# Designing a minibinder against PilZ, change by change

The target is the pilus assembly protein PilZ from Methylococcales, or possibly one domain of it. The binding site is a patch of strands and nearby loops, where hydrophobic side chains sit among charged ones.

Target sequence: MSVQRDLEILSITINDLDELHRSYMPFIINGGLFLPTKSTYPLNYELFILLRLIDHPERLSINGKVIWITPGNSENYRVQGVGIQFYNDTNSTIKFKIENLLSTHLNCMQATYTM

Starting design, a 94-residue minibinder: PEEDLEEEEELLLKFVAEILEIAADSSSSSEELWRRIKRKLKEYAGAGSEVFKKFVSLLEEEISPDSSKEELEREVKDIEKFVFEFFEFRRRRR

This is the structural model for those sequences.
């Protein structure tokens, strides 16, 4: 099953802390997530995202905007995909949840998808 | 166009109302509720937009023949919540 490229809505499951760490974009105001995908989205495209995190059985809803694109032939050996900035009308609830999960991750030396 | 979005929203609301009604039937076993929900999902699978199909597939992923009545009701209520949040997301973009 592939993610449908022209939808306003995506569902994403992140199954482990290493993948969450690789995906999380802490340098983005309100936080963000990088999504590995061959699907193309233009900058500023807005998405409704349903996110399932490791130890949470319930999905989280996120309003987001594409603010980063890694193309398929990146010279830096980067994974193709898009970075999504959270729109934070929820007092940074999603950012807080992700950062709390990552604070228990003892090794933060590994490269991420965007750093 | 905007007319297609309103028709999609009406179809989503109808779908949610029907699934909630099934999930609220206290007189059926959990297996019977699961079967009725699955049949309803199948009836809707060929209809509507790709967004509508996404919500249908989300519910289908979360229920199983082993789901309790409480789990079935919770999953249906979660879909209702996400549908309303999605409508709000769309309204903000206008």
């Amino acid at each position: 099953m592939s993610v449908q490229r022209d939808l306003e809505i995506l569902s994403i499951t992140i199954n482990d802390l290493d993948e969450l760490h690789r995906s999380y974009m802490p340098f983005i105001i309100n936080g963000g997530l990088f999504l590995p995908t061959k699907s193309t989205y233009p900058l500023n495209y807005e998405l409704f995202i349903l996110l399932r995190l490791i130890d949470h059985p319930e999905r989280l809803s996120i309003n987001g905007k594409v603010i980063w694109i890694t193309p398929g032939n990146s010279e830096n050996y980067r994974v193709q995909g898009v970075g999504i900035q959270f729109y934070n009308d929820t007092n940074s609830t999603i950012k807080f949840k992700i950062e709390n999960l990552l604070s228990t991750h003892l090794n933060c030396m590994q490269a991420t998808y965007t750093m | 166009p905007e007319e297609d979005l309103e028709e999609e929203e009406e179809l989503l609301l109808k779908f949610v109302a029907e699934i909630l009604e099934i999930a609220a039937d206290s007189s059926s076993s959990s297996e019977e509720l699961w079967r009725r929900i699955k049949r309803k999902l199948k009836e809707y699978a060929g209809a509507g937009s790709e967004v509508f199909k996404k919500f249908v597939s989300l519910l289908e992923e979360e229920i199983s023949p082993d789901s309790s009545k409480e789990e079935l009701e919770r999953e249906v209520k979660d879909i209702e919540k996400f549908v309303f949040e999605f409508f709000e997301f769309r309204r903000r973009r206008r």

The binder meets the target with helices 3 and 4. Helix 3 lies against target Ile9 and pairs acidic side chains with target Arg52 and Arg59, while helix 4 runs across target Leu50, Ser61, Phe48 and Glu46. Below, residues belong to the binder unless marked as the target's.

All structures and effects on binding described here are predicted by computation, and none is a laboratory measurement. Each candidate is made from the best design so far and compared with it.

## p.Leu5Ala + p.Leu58Ile

This pair is predicted to leave binding about the same. Position 5, in helix 1, has no lasting contact with the target as either residue. In helix 3, Ile58 keeps the leucine's contact with target Arg59 and adds target Ser11. The binder shifts, however, and Arg90 loses its salt bridge to target Glu8, so gains and losses may cancel. The starting design stays.

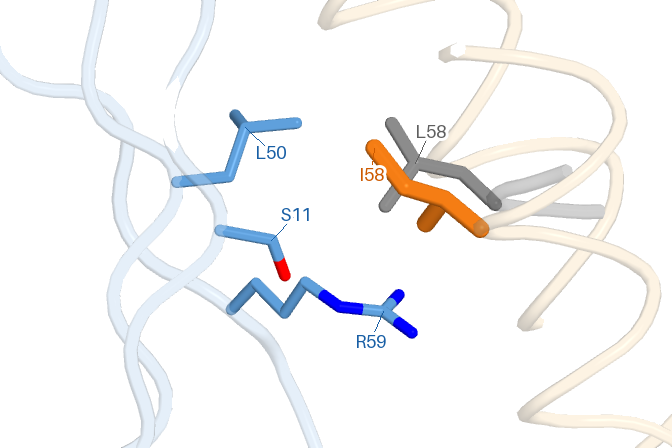
The p.Leu58Ile change beside target Ser11, Leu50 and Arg59, with the old side chain in gray, the new one in orange and target residues in blue. Only one of the repeated predictions is pictured each time, with dashes for its possible hydrogen bonds; a bond that most other predictions lack is treated as absent in the text.

## p.Glu50His + p.Lys54Thr + p.Phe86Lys

These changes are predicted to weaken binding severely, and the candidate is dropped. No reliable bound arrangement emerges, so only the old contacts can guide us. Glu50 grazed target Leu7, Lys54 lay against target Ile9 and Ser11, and Phe86 rested on target Glu8 and Phe48. Putting a charge where one aromatic ring met another is a plausible cause, though the helix 3 changes may contribute.

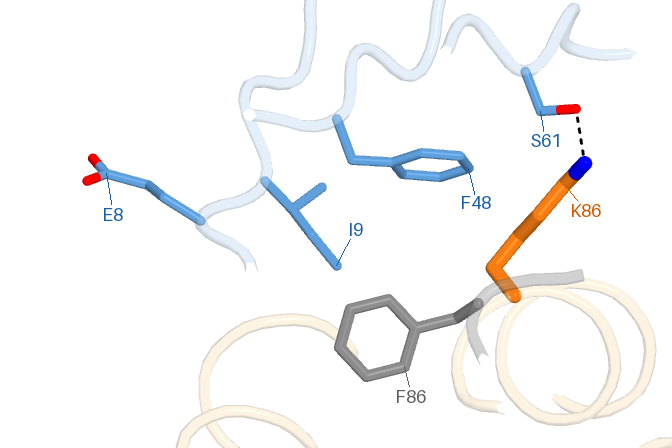
Position 86 with p.Phe86Lys, near target Glu8, Ile9 and Phe48.

## p.Val51Leu + p.Phe55Val + p.Phe89Ile

Binding is predicted to weaken sharply here, so none of these is kept. Leu51 still touches target Ile9, but the small Val55 no longer reaches it. In helix 4, Ile89 holds target Phe48 and Asn63 and picks up Leu7, while giving up the ring's contacts with target Glu46 and Leu47. The binder moves, and Phe82 leaves target Arg59 and Ser61. Branched aliphatic side chains probably cannot fill the space these rings occupied.

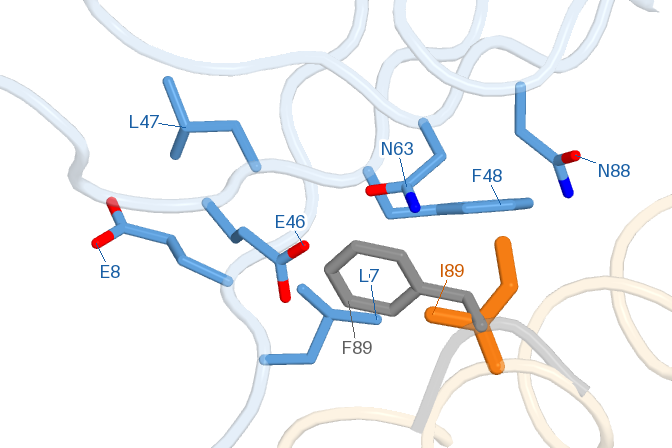
The p.Phe89Ile change among target Leu7, Glu46, Leu47, Phe48 and Asn63.

## p.Glu50Asp + p.Phe89Leu + p.Arg92Met

This candidate is predicted to weaken binding greatly and is set aside. Asp50 loses the faint contact with target Leu7, and Met92 brushes target Asn88 where arginine brushed Asn63. Leu89 covers target Phe48 and Asn63 but misses Glu46 and Leu47, and helix 3 loses packing as the binder shifts. Removing the ring at 89 is the feature shared with the previous candidate, which makes it the leading suspect.

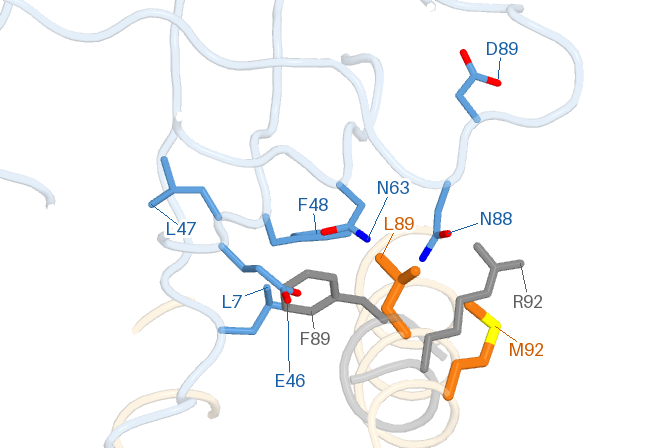
Changes p.Phe89Leu and p.Arg92Met near target Glu46, Phe48, Asn63 and Asn88.

## p.Glu75His + p.Asp78Tyr + p.Phe82Tyr

Together, these helix 4 changes are predicted to strengthen binding, and the candidate becomes the best design so far. Neither Glu75 nor Asp78 had a lasting contact. Now His75 grazes target Pro57, and Tyr78 lies against target Pro57 and Glu58. Tyr82 keeps the packing on target Leu50 and Arg59, gives up Ser61, and hydrogen bonds to the Arg59 backbone.

With the binder slightly repositioned, Lys81 also forms a salt bridge to target Glu58. Removing acids near that glutamate, covering more of its loop and adding a hydrogen bond could all help, and their shares cannot be separated.

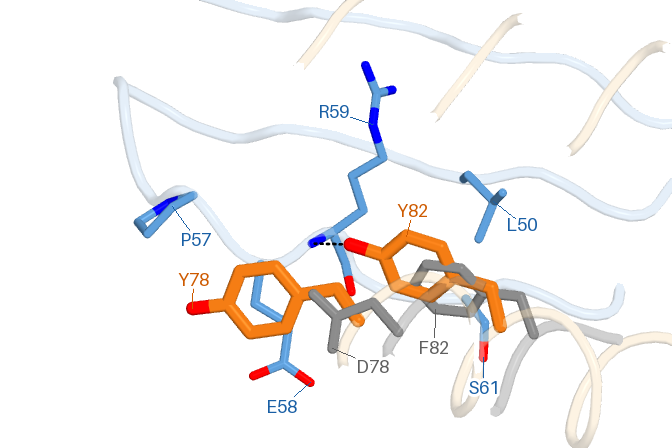
Changes p.Phe82Tyr and p.Asp78Tyr against target Leu50, Pro57, Glu58 and Arg59.

## p.Tyr82Trp + p.Phe86Leu + p.Arg92Gln

Predicted binding hardly moves with this set, and it is not carried forward. Trp82 packs against target Leu50 and Arg59 but lacks the backbone hydrogen bond. Leu86 retains target Phe48 while losing Leu7 and Ile9. Gln92 hydrogen bonds to target Asn63 and Asn88, where arginine made only a glancing contact with Asn63. These polar gains may offset the lost contacts.

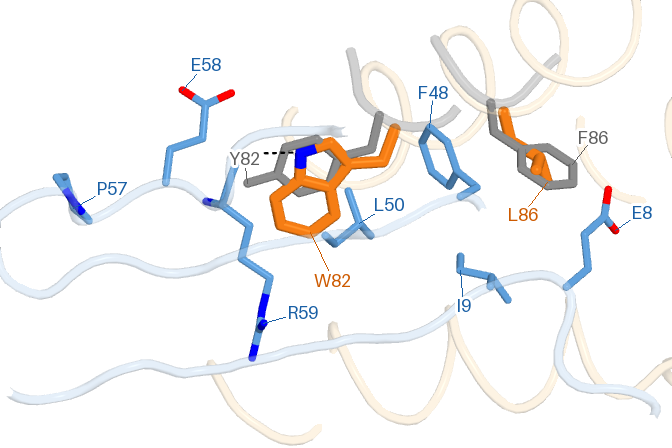
Changes p.Tyr82Trp and p.Phe86Leu with target Ile9, Phe48, Leu50 and Arg59.

## p.Lys54Leu + p.Glu85Asp

This pair is predicted to strengthen binding, and both changes join the best design so far. Lys54 touched target Ile9, whereas Leu54 touches both Ile9 and Leu10. A leucine should suit this hydrophobic stretch of strand better than a flexible, charged lysine. Asp85 does what glutamate did, packing on target Phe48 and Ser61 and hydrogen bonding to the serine. The gain comes despite lost salt bridges from Glu62 to target Arg59 and from Lys81 to target Glu58.

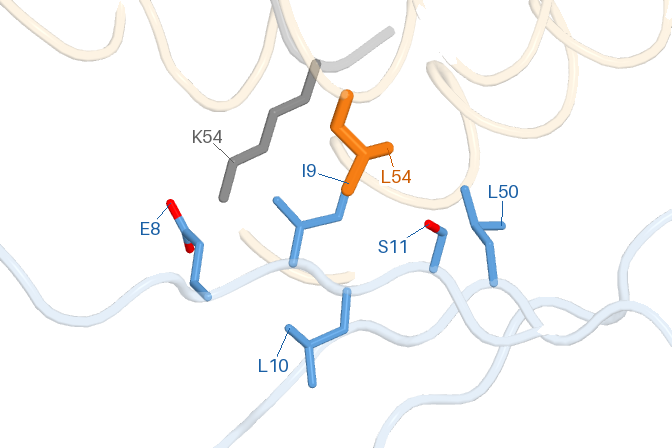
The p.Lys54Leu change beside target Ile9, Leu10 and Ser11.

## p.Tyr78Asn + p.Tyr82Trp + p.Phe86Trp

The combination is predicted to weaken binding and is discarded. Asn78 gives up target Pro57 but hydrogen bonds to target Glu58. Trp82 keeps the tyrosine's contacts, this time including the backbone hydrogen bond, and Trp86 meets target Glu8, Ile9 and Phe48 as phenylalanine did. Elsewhere, Leu54 slips off target Leu10. The contacts explain little, although two bulky tryptophans one helical turn apart might fit less comfortably.

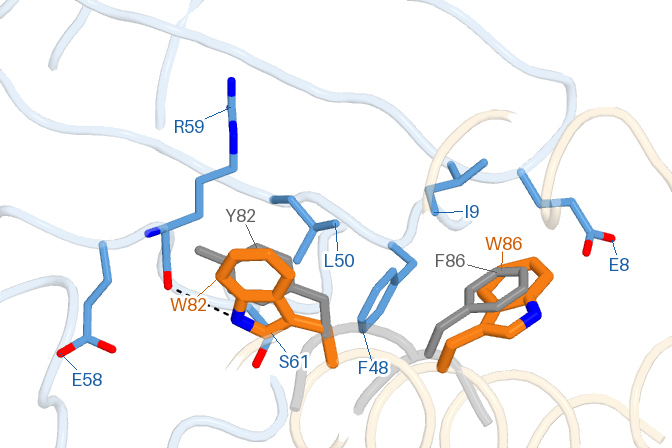
Changes p.Tyr82Trp and p.Phe86Trp near target Ile9, Phe48, Leu50 and Arg59.

## p.Trp34Tyr + p.Leu58Ile

No real difference in binding is predicted, and neither change is kept. Position 34, in helix 2, stays out of contact with the target. Ile58 again adds target Ser11 to its Arg59 contact, and Glu62 regains its salt bridge to target Arg59. Leucine and isoleucine seem interchangeable at 58, and more contacts need not mean a better design.

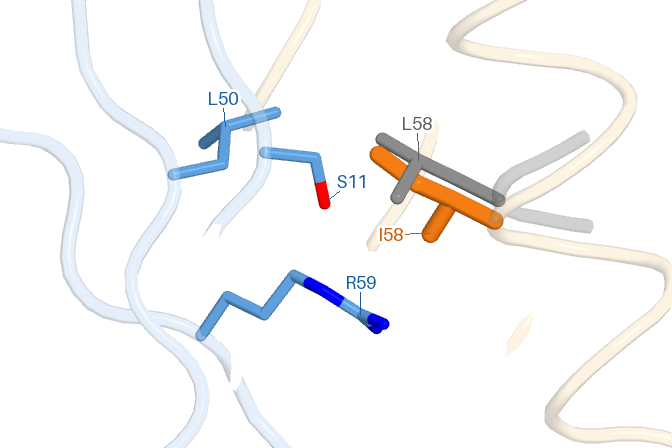
The p.Leu58Ile change with target Ser11, Leu50 and Arg59.

## p.Leu5Ala + p.Glu62Asp + p.Arg94Gln

These changes are predicted to leave binding essentially unchanged, so the best design so far stands. Positions 5 and 94 make no lasting target contact before or after. Asp62 forms salt bridges to target Arg52 and Arg59, where glutamate paired only with Arg52, while Arg93 loses its bridge to target Glu46. Either acid appears to suit these arginines.

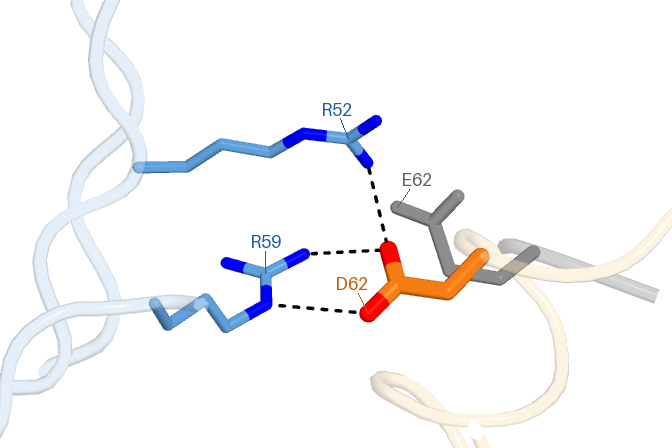
The p.Glu62Asp change facing target Arg52 and Arg59.

## p.Tyr78Asn + p.Arg92Ala

Binding is predicted to hold roughly level, and the pair is not adopted. Asn78 stays against target Glu58 but loses Pro57, and Ala92 gives up the arginine's contact with target Asn88. Neither large side chain seems essential. This also suggests that the earlier loss with Asn78 owed more to the accompanying tryptophans.

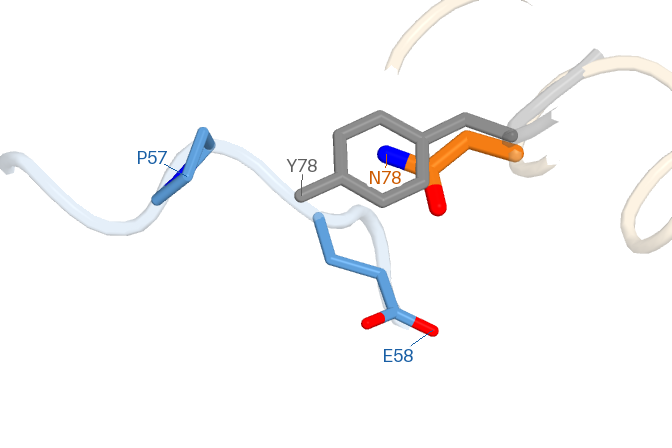
The p.Tyr78Asn change next to target Pro57 and Glu58.

## p.Arg92Lys + p.Arg93Ala

Here the prediction is for little change in binding, and both arginines stay. Lys92 leaves target Asn88 and only grazes Asn63. Ala93 loses the salt bridges to target Glu8 and Glu46, keeping just a faint touch on the latter. Charge pairs at a fraying helix end are often well solvated, which may explain why these cost so little to remove.

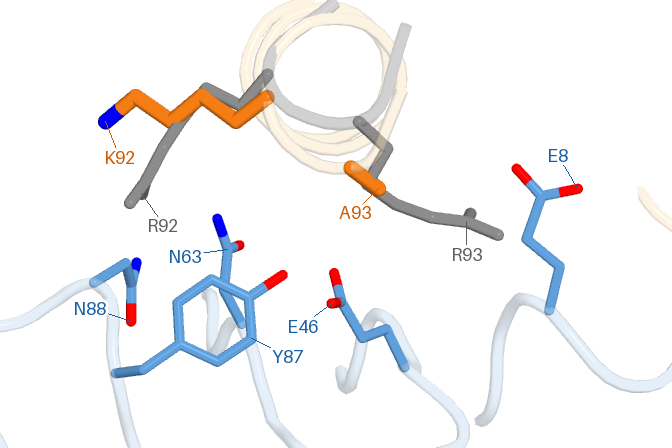
Changes p.Arg93Ala and p.Arg92Lys near target Glu8, Glu46, Asn63 and Asn88.

## p.Glu50Tyr + p.Glu61Gly + p.Phe89Asp

This set is predicted to weaken binding drastically and is rejected. The binder finds no dependable placement on the target. Previously, Glu50 lay against target Leu7, Glu61 paired with target Arg59, and Phe89 covered target Glu46, Leu47, Phe48 and Asn63. Aspartate at 89 would bring a negative charge to a partly hydrophobic surface beside a glutamate. Glycine at 61 removes the salt bridge and may loosen helix 3, so the cause could be shared.

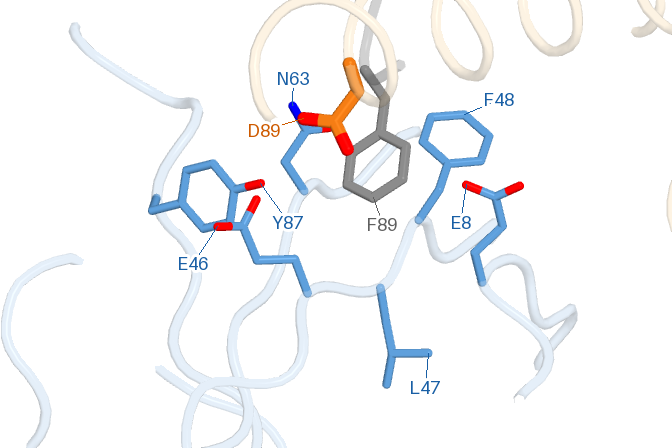
The p.Phe89Asp variant laid onto the earlier design's pose, near target Glu46, Leu47, Phe48 and Asn63.

## p.Asp85Glu + p.Arg92Lys

The pair is predicted to have no appreciable effect on binding and is not kept. Glu85 preserves the contact with target Phe48 and the hydrogen bond to Ser61, while Lys92 again trades target Asn88 for a brush with Asn63. Since restoring glutamate costs nothing evident, Leu54 probably supplied most of the gain when it arrived with Asp85.

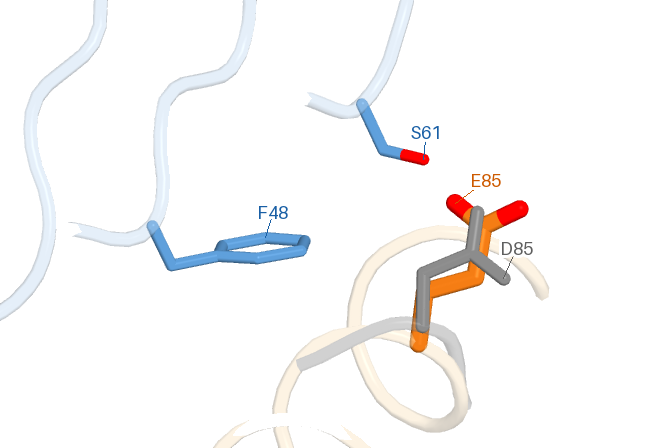
The p.Asp85Glu change beside target Phe48 and Ser61.

## p.Tyr82Phe + p.Arg92Pro

These two are predicted to weaken binding by a wide margin, and both are dropped. Phe82 packs on target Leu50, Arg59 and Ser61 but has no hydroxyl to bond with the Arg59 backbone. Pro92 loses target Asn88, and neighboring Arg93 stops packing on target Glu46.

Alanine at 92 lost its contact harmlessly, so any damage from proline more likely comes from distorting helix 4 near Phe89. The missing hydrogen bond may add to it, although an earlier Trp82 candidate held level without that bond.

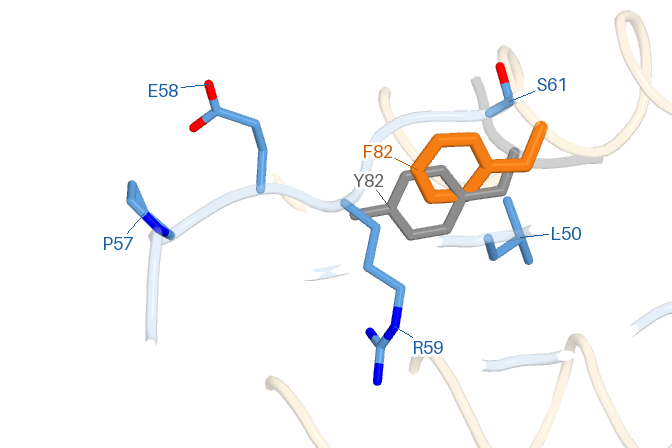
The p.Tyr82Phe change with target Leu50, Arg59 and Ser61.

## p.Glu62Asp + p.Arg92Ala

Predicted binding stays about where it was, as does the best design so far. Asp62 again reaches target Arg59 as well as Arg52, and Ala92 loses target Asn88. The result fits the earlier tolerance at both positions, and the added salt bridge again brings no net benefit.

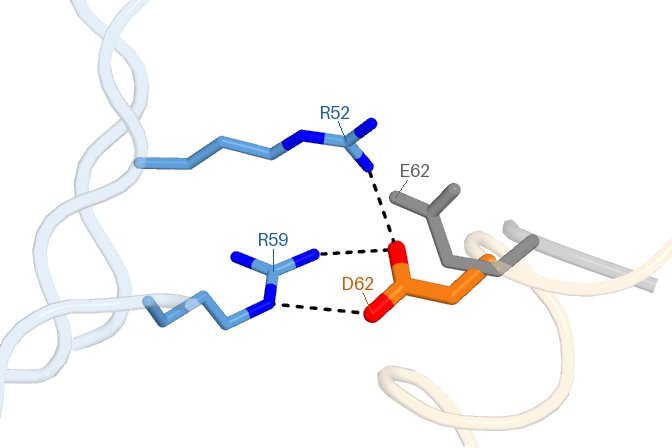
The p.Glu62Asp change near target Arg52 and Arg59.

## p.Tyr78Glu + p.Phe89Leu

This candidate is predicted to weaken binding heavily and goes no further. Glu78 loses target Pro57 and puts its negative charge close to target Glu58. Leu89 touches target Leu7, Phe48 and Asn63 but again misses Glu46 and Leu47. Because asparagine was tolerated at 78, any penalty there probably reflects repulsion more than the missing ring. The loss also fits every other replacement of Phe89.

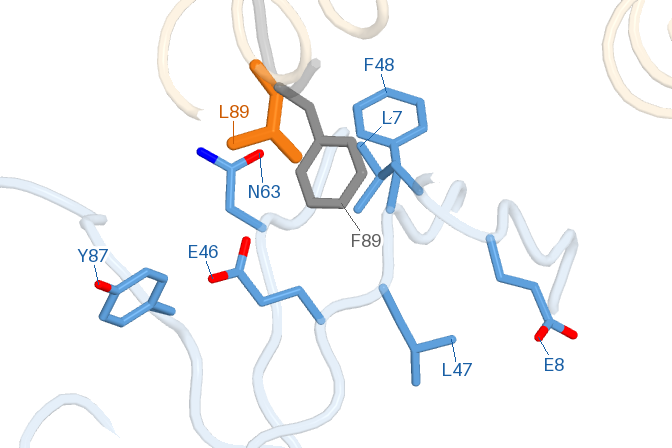
The p.Phe89Leu change among target Leu7, Glu46, Leu47, Phe48 and Asn63.

## p.Glu62Gln + p.Lys81Glu + p.Arg92Ala

These changes are predicted to leave binding much as it is, and none is adopted. Gln62 swaps the salt bridge to target Arg52 for a glancing contact, and Ala92 loses target Asn88. Lys81 only brushed target Glu58 and Ser61, and Glu81 now sits near the like-charged Glu58. These charges are probably exposed enough for water to screen them, so an acid near target Glu58 is not always costly.

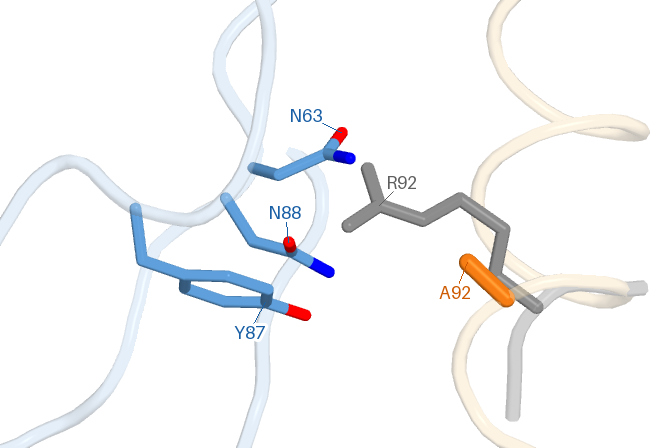
The p.Arg92Ala change near target Asn63, Tyr87 and Asn88.

## The best design and what PilZ wants from a binder

The overall best carries p.Lys54Leu + p.Glu75His + p.Asp78Tyr + p.Phe82Tyr + p.Glu85Asp. It is predicted to bind more strongly than the starting design, with a confidently modelled interface.

Final sequence: PEEDLEEEEELLLKFVAEILEIAADSSSSSEELWRRIKRKLKEYAGAGSEVFKLFVSLLEEEISPDSSKEELERHVKYIEKYVFDFFEFRRRRR

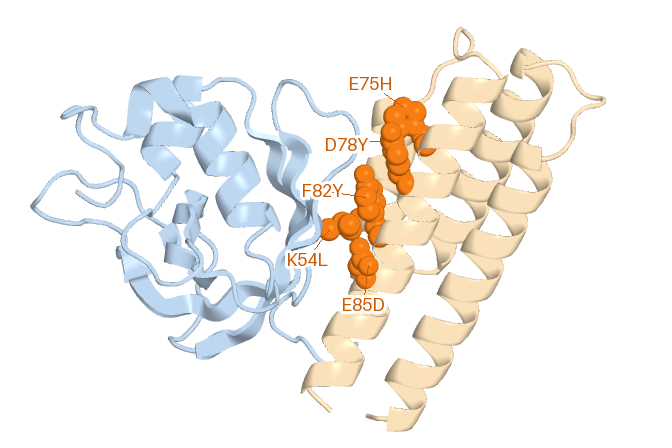
The whole final complex, with the target in pale blue, the binder in pale orange and side chains that differ from the start as orange spheres.

The predictions favor a row of aromatic side chains along helix 4. The clearest case is Phe89, spread over target Glu46, Leu47, Phe48 and Asn63. Every candidate replacing it fares far worse, though each also carries other changes. Position 86 suits phenylalanine against target Phe48, with leucine tolerated in one combination. Tyrosine at 82 combines packing on target Leu50 with a hydrogen bond to the Arg59 backbone. At 78, uncharged tyrosine or asparagine suits target Glu58, and at 85 either acid can bond to target Ser61.

On helix 3, the predictions favor hydrophobic cover for target Ile9 and Leu10, supplied by Leu54 and Phe55, with leucine or isoleucine at 58. Glu61 pairs with target Arg59, but its own contribution is not isolated. Positions 62, 81, 92 and 93 look more forgiving, and adding or removing salt bridges there changes little.

The main thing to avoid is a smaller or charged residue at 89. Lysine at 86, tryptophans at both 82 and 86, glutamate at 78, valine at 55, and helix-disrupting glycine at 61 or proline at 92 also deserve caution, as each appears only in combinations predicted to weaken binding.